# Side-chain replacements in a minibinder against a PRELI/MSF1-like protein

The binder covers the exposed edge of a β-sheet, the neighboring loops and one side of a helix on a PRELI/MSF1-like protein from Emericellopsis. The 67-residue minibinder meets this surface with two helices, a strand and adjoining loops. All structures and binding effects described here are computed predictions, not measurements.

Target sequence: MKVFSNAVTYNYSWDEVSSANWQKYGPWNNKSEHVIAVDTLSRSVDPATGVLRTERLICCKQSAPEWIKSICGKVDESYVYEASYVDPSNKTLTMVSQNLTWSNLVSVQEECVYSPLSEGETLFSQSARITALCGGWQRIRNSIEDTLVTRFHENSIRGREGFERVLEMSRKVFAEEKERLQREQMIAA

Starting binder: MEIEVTADGTVIVTLDDPTPEAIAAALDIIDRELRRIGIDPQYRRLYLQYFLEDAQNGRARFEIPRR

Each step makes one replacement in the parent sequence, meaning the best design up to that point.

## The binder's third strand and tail

Step 1, R66G, removes a tail side chain that only grazes target Pro47. The interface is predicted to become weaker, and the replacement is dropped. Gly66 makes no lasting contact. With so little contact to lose, added backbone flexibility is a plausible cause.

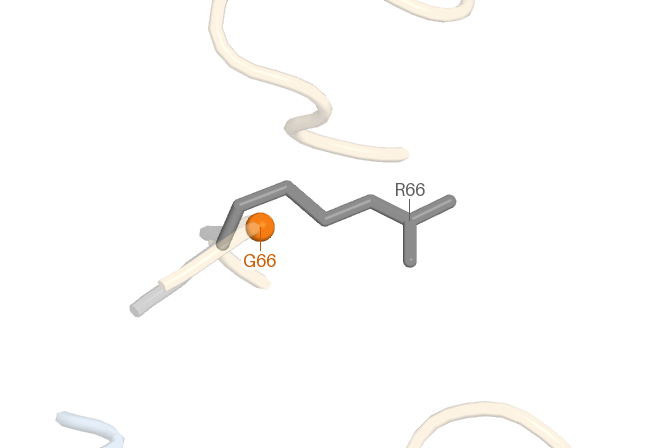
R66G, with no target residue near enough to draw; close-ups show the old side chain in gray, the new one in orange and target residues in blue. Only one of the repeated predictions is pictured each time, with dashes for its possible hydrogen bonds; the discussion ignores those that don't recur across predictions.

Step 2, F62Y, adds a hydroxyl to a strand residue lying against target Arg43, Val45 and Leu52. The computed effect is unfavorable for binding, so Phe62 stays. Tyr62 keeps Arg43 and Leu52 but loses Val45, and its hydroxyl may be poorly accommodated in these largely nonpolar surroundings.

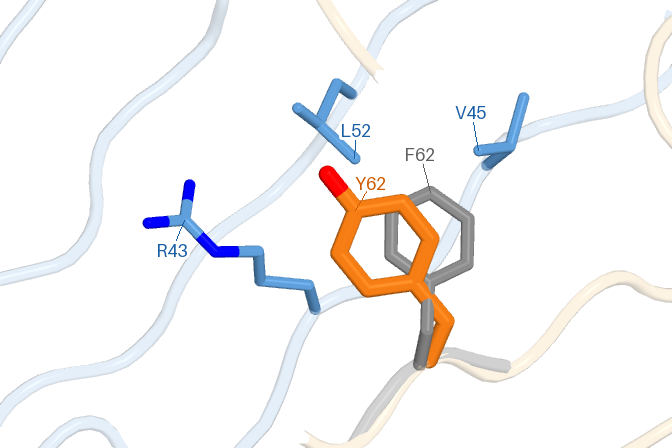
F62Y with target Arg43, Val45 and Leu52.

Step 3, F62N, exchanges the same ring, with the same target contacts, for a small amide. The variant shows a large loss of predicted affinity and is discarded. It cannot be placed reliably on the target, which suggests that this position needs hydrophobic bulk.

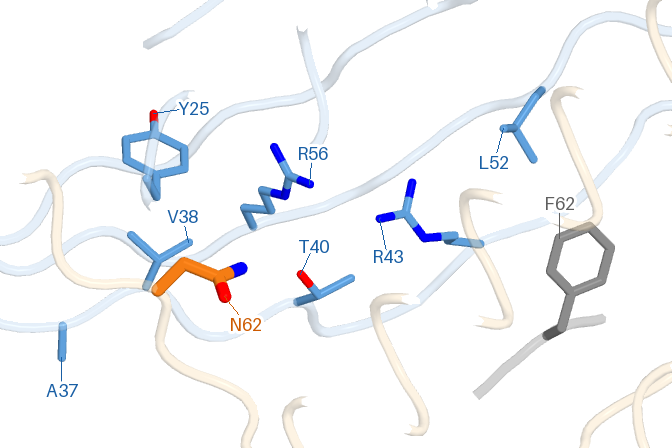
F62N laid onto the parent's pose, with target residues including Arg43, Leu52 and Arg56.

Step 4, R67Y, changes the binder's terminal residue, which brushes target Pro47. Relative to the parent sequence, the modelled association is essentially unaltered, and Arg67 stays. Tyr67 is just as peripheral, and binder Ile39 loses contact with target Val45 at no evident cost.

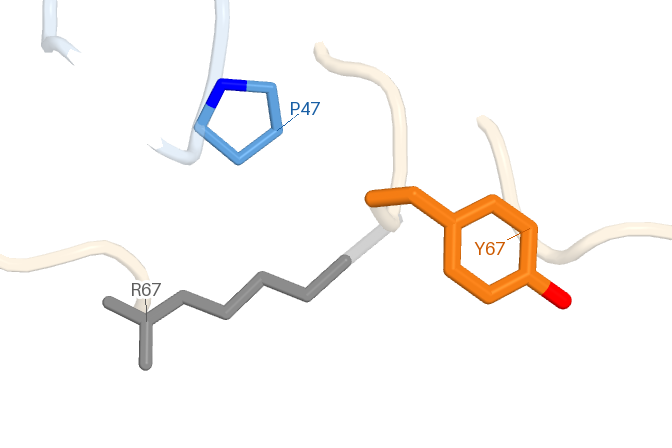
R67Y with target Pro47.

Step 5, E63Y, alters a strand residue that rests against target Ser44 and forms backbone hydrogen bonds with Arg43 and Val45. The interface is expected to be neither stronger nor weaker, and the parent is retained. Tyr63 preserves these interactions and also reaches target Ser42. The main-chain pairing probably matters more than the side chain.

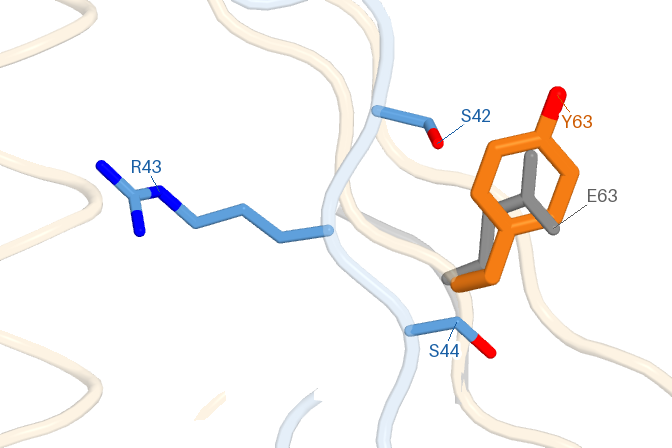
E63Y with target Ser42, Arg43 and Ser44.

## Contacts around target Val45

Step 6, L34V, shortens a residue in the binder's first helix that touches target Val45. The predicted effect on binding is unfavorable, so Leu34 is kept. Val34 no longer holds contact with the target, and binder Ile39 also loses Val45. Valine's shorter reach and lower helix propensity may both contribute.

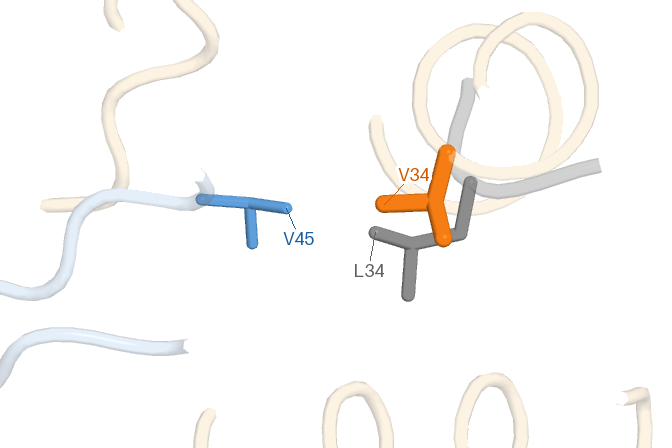
L34V with target Val45.

Step 7, F62I, puts a branched aliphatic side chain in place of the ring that contacts target Arg43, Val45 and Leu52. The variant gains predicted affinity and becomes the parent sequence.

Ile62 itself touches only Arg43, but the surrounding contacts reorganize. Binder Asp54 gains a hydrogen bond to target Thr40 and a salt bridge with Arg56, while binder Tyr50 trades packing against target Arg43 for a backbone hydrogen bond to it. Binder Ile39 and Glu53 lose contact with target Val45 and Trp22, respectively. A compact hydrophobe may let the second helix settle more favorably while avoiding the polar groups of tyrosine and asparagine.

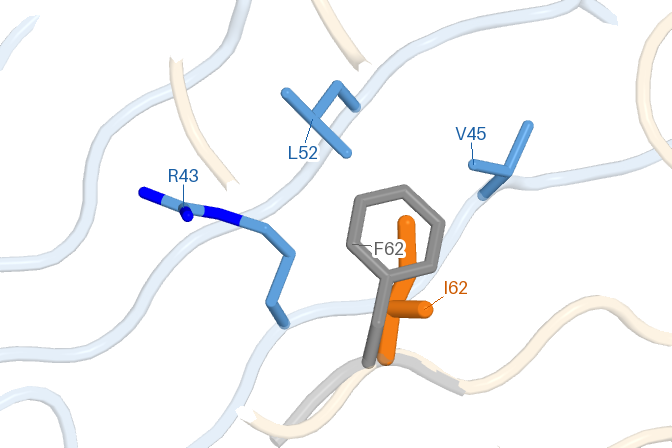
F62I with target Arg43, Val45 and Leu52.

## The second helix against the target's helix and loops

Step 8, Q49F, replaces an amide that lies against target Ser19 and hydrogen-bonds to both its side chain and its backbone. Compared with the parent, the modelled association weakens, and Gln49 remains. Phe49 still touches Ser19 but can form neither bond. Binder Tyr50 gains contact with target Val86, while binder Asp54 loses its salt bridge to target Arg56. These polar losses probably outweigh the added packing.

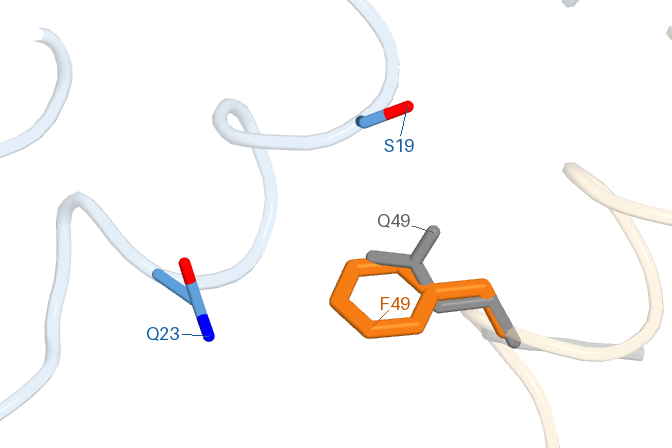
Q49F with target Ser19 and Gln23.

Step 9, Y43F, removes the hydroxyl from a ring set against target Trp14, Val86 and Pro88. The interface is predicted to become stronger, and this replacement joins F62I in the parent sequence.

Phe43 keeps the same partners. Binder Leu46 now reaches target Trp14, and binder Tyr47 and Arg67 gain hydrogen bonds to the target backbone at Val86 and Pro47, respectively. The hydroxyl had no hydrogen-bond partner on the target, so removing it may spare a desolvation cost in this hydrophobic patch.

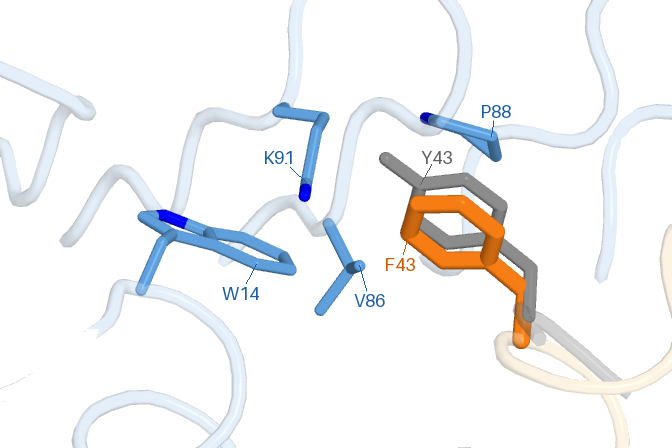
Y43F with target Trp14, Val86, Pro88 and Lys91.

## The sheet edge and the Pro47 loop of the target

Step 10, E63D, shortens the acidic residue that touches target Ser44 and pairs with the backbone of Arg43 and Val45. The computed effect is neutral for binding, and Glu63 stays. Asp63 reproduces these contacts, again consistent with a position that works through its backbone.

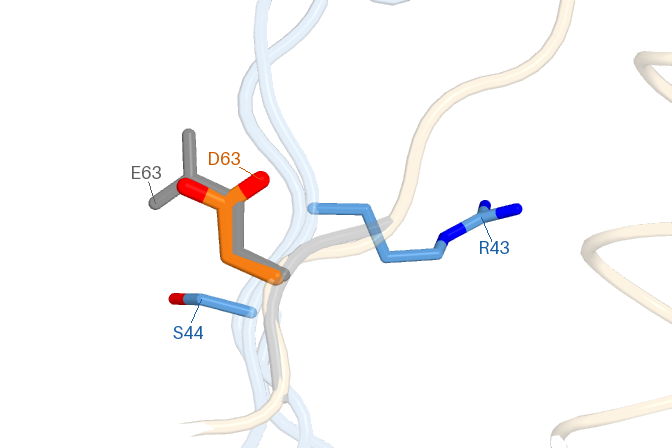
E63D with target Arg43 and Ser44.

Step 11, I37P, changes a first-helix residue nestled against target Val45 and Pro47. The variant loses predicted affinity and is set aside. Pro37 has no persistent target contact, and binder Asp54 loses its bond to target Thr40. Binder Phe43 and Pro65 pick up target Lys91 and Val45, respectively, without making up the deficit. Proline lacks a backbone NH and may distort the helix as well as removing packing.

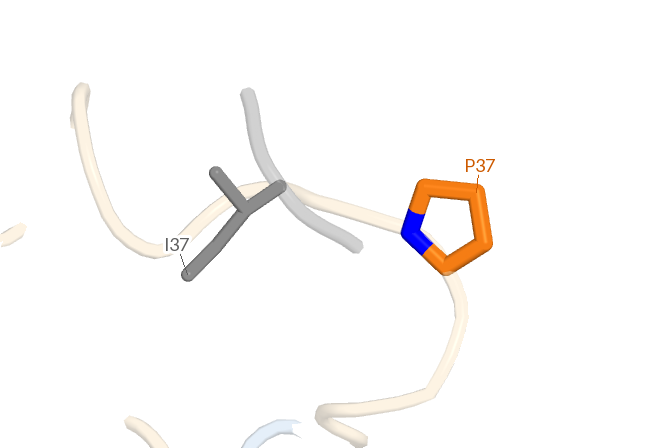
I37P with the old binder laid onto the new pose; no target residue is near enough to draw.

Step 12, R61K, conserves the charge of a strand residue that, in this parent, only skims target Arg43. The modelled association is about the same as the parent's, so Arg61 is retained. Lys61 is similarly marginal. Binder Arg67 loses its hydrogen bond and packing with target Pro47, suggesting that these tail contacts contribute little.

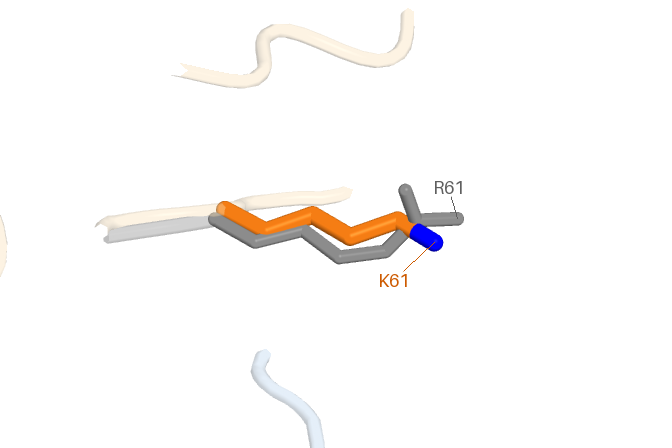
R61K, with no target residue near enough to draw.

Step 13, R61W, places a large aromatic at that same lightly engaged position beside target Arg43. The interface is expected to be no stronger or weaker, and the parent stands. Trp61 lies against target Ser42 and Arg43, while binder Arg67 loses its bond to target Pro47. Extra contact at this rim appears to bring little net benefit.

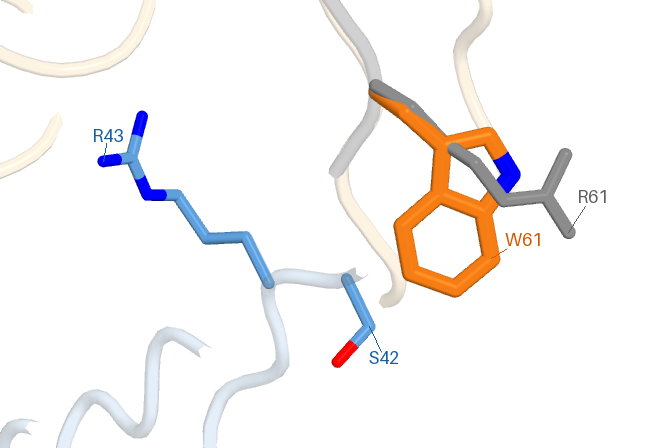
R61W with target Ser42 and Arg43.

Step 14, R66P, replaces the tail residue at the fringe of target Pro47. The predicted effect on binding is neutral, and the replacement is not adopted. Pro66 remains peripheral, and binder Arg67 stops packing against Pro47. Tolerance of proline but not glycine fits a need for backbone restraint, although the two are tested in different parents.

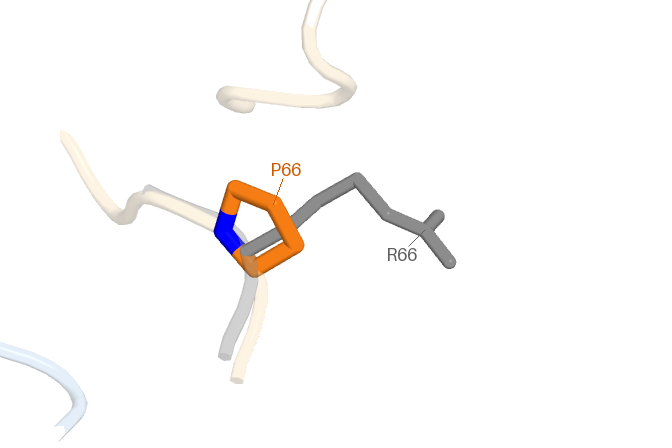
R66P, with no target residue near enough to draw.

Step 15, I37V, trims a carbon from the side chain that meets target Val45 and Pro47. The variant is on a par with the parent in predicted affinity, and Ile37 stays. Val37 gives up Val45 but holds Pro47. The earlier proline penalty therefore more likely reflects helix distortion or loss of the Pro47 contact.

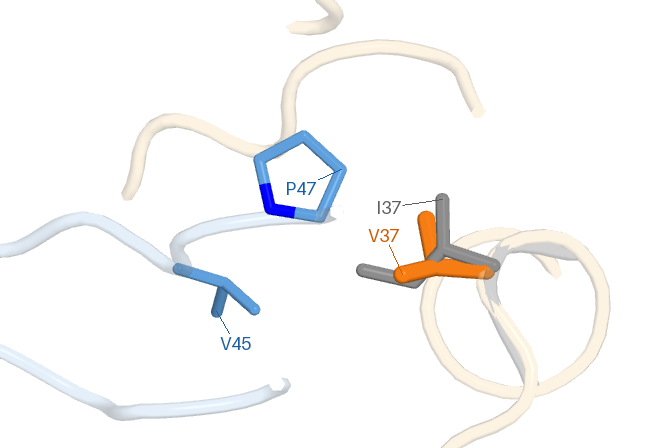
I37V with target Val45 and Pro47.

## The second helix near target Arg43

Step 16, F51E, substitutes an acid for a ring that makes only glancing contact with target Arg43. Relative to the parent, the modelled association is much weaker, and Phe51 is kept.

Glu51 forms a salt bridge with target Arg43, and binder Tyr50 gains target Val86. However, binder Ile39, Phe43 and Leu46 lose target Gly50, Val86 and Trp14, respectively. Phe51 may support the binder's own core and so position the helix, a role that a salt bridge cannot replace.

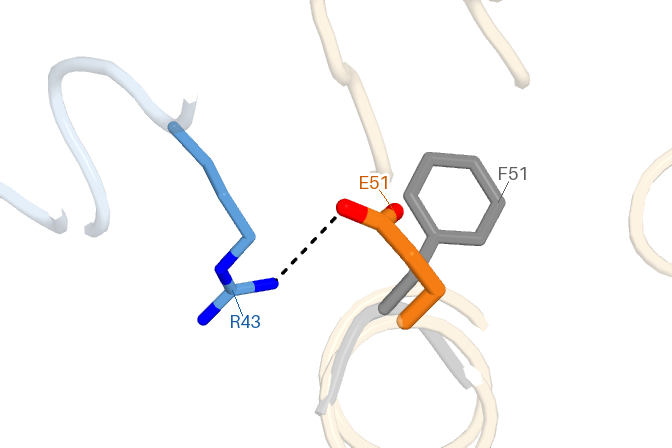
F51E with target Arg43.

Step 17, D54K, reverses the charge of a residue that hydrogen-bonds to target Thr40 and forms salt bridges with Arg43 and Arg56. The interface is predicted to become far weaker, so Asp54 remains. No dependable bound arrangement emerges. Lysine presumably both removes the salt bridges and is repelled by the arginines.

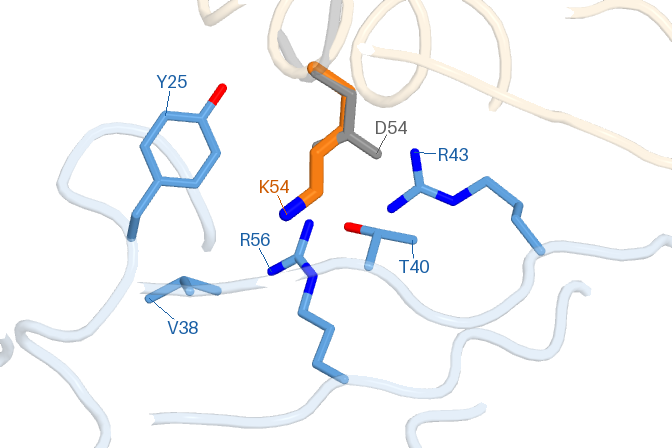
D54K laid onto the parent's pose, with target residues including Thr40, Arg43 and Arg56.

## What the target wants from a binder

The best design carries Y43F+F62I. It is predicted to bind far better than the starting binder, and its interface is modelled with confidence.

Final binder: MEIEVTADGTVIVTLDDPTPEAIAAALDIIDRELRRIGIDPQFRRLYLQYFLEDAQNGRARIEIPRR

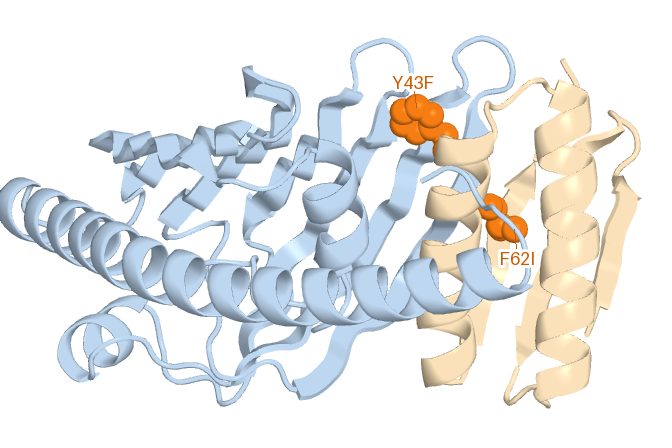
The final complex, with the target in pale blue, the binder in pale orange and side chains that differ from the start as orange spheres.

The predictions favor an acid at binder position 54, facing target Arg43 and Arg56, and a hydrogen-bonding side chain at 49, facing target Ser19. They prefer phenylalanine to tyrosine at 43, against target Trp14, Val86 and Pro88, and a compact hydrophobe such as isoleucine at 62. Leucine suits position 34, isoleucine or valine suits 37, and phenylalanine suits 51 despite its scant target contact.

Binder Leu46, Tyr47 and Tyr50 also carry much of the modelled interface, although none is varied here. Position 63 supplies backbone pairing with the target's strand and, like 61 and 67, tolerates the side chains tried.

The predictions disfavor polar groups at 62, a positive charge at 54, an acid at 51, a nonpolar ring at 49, proline at 37, valine at 34 and glycine at 66.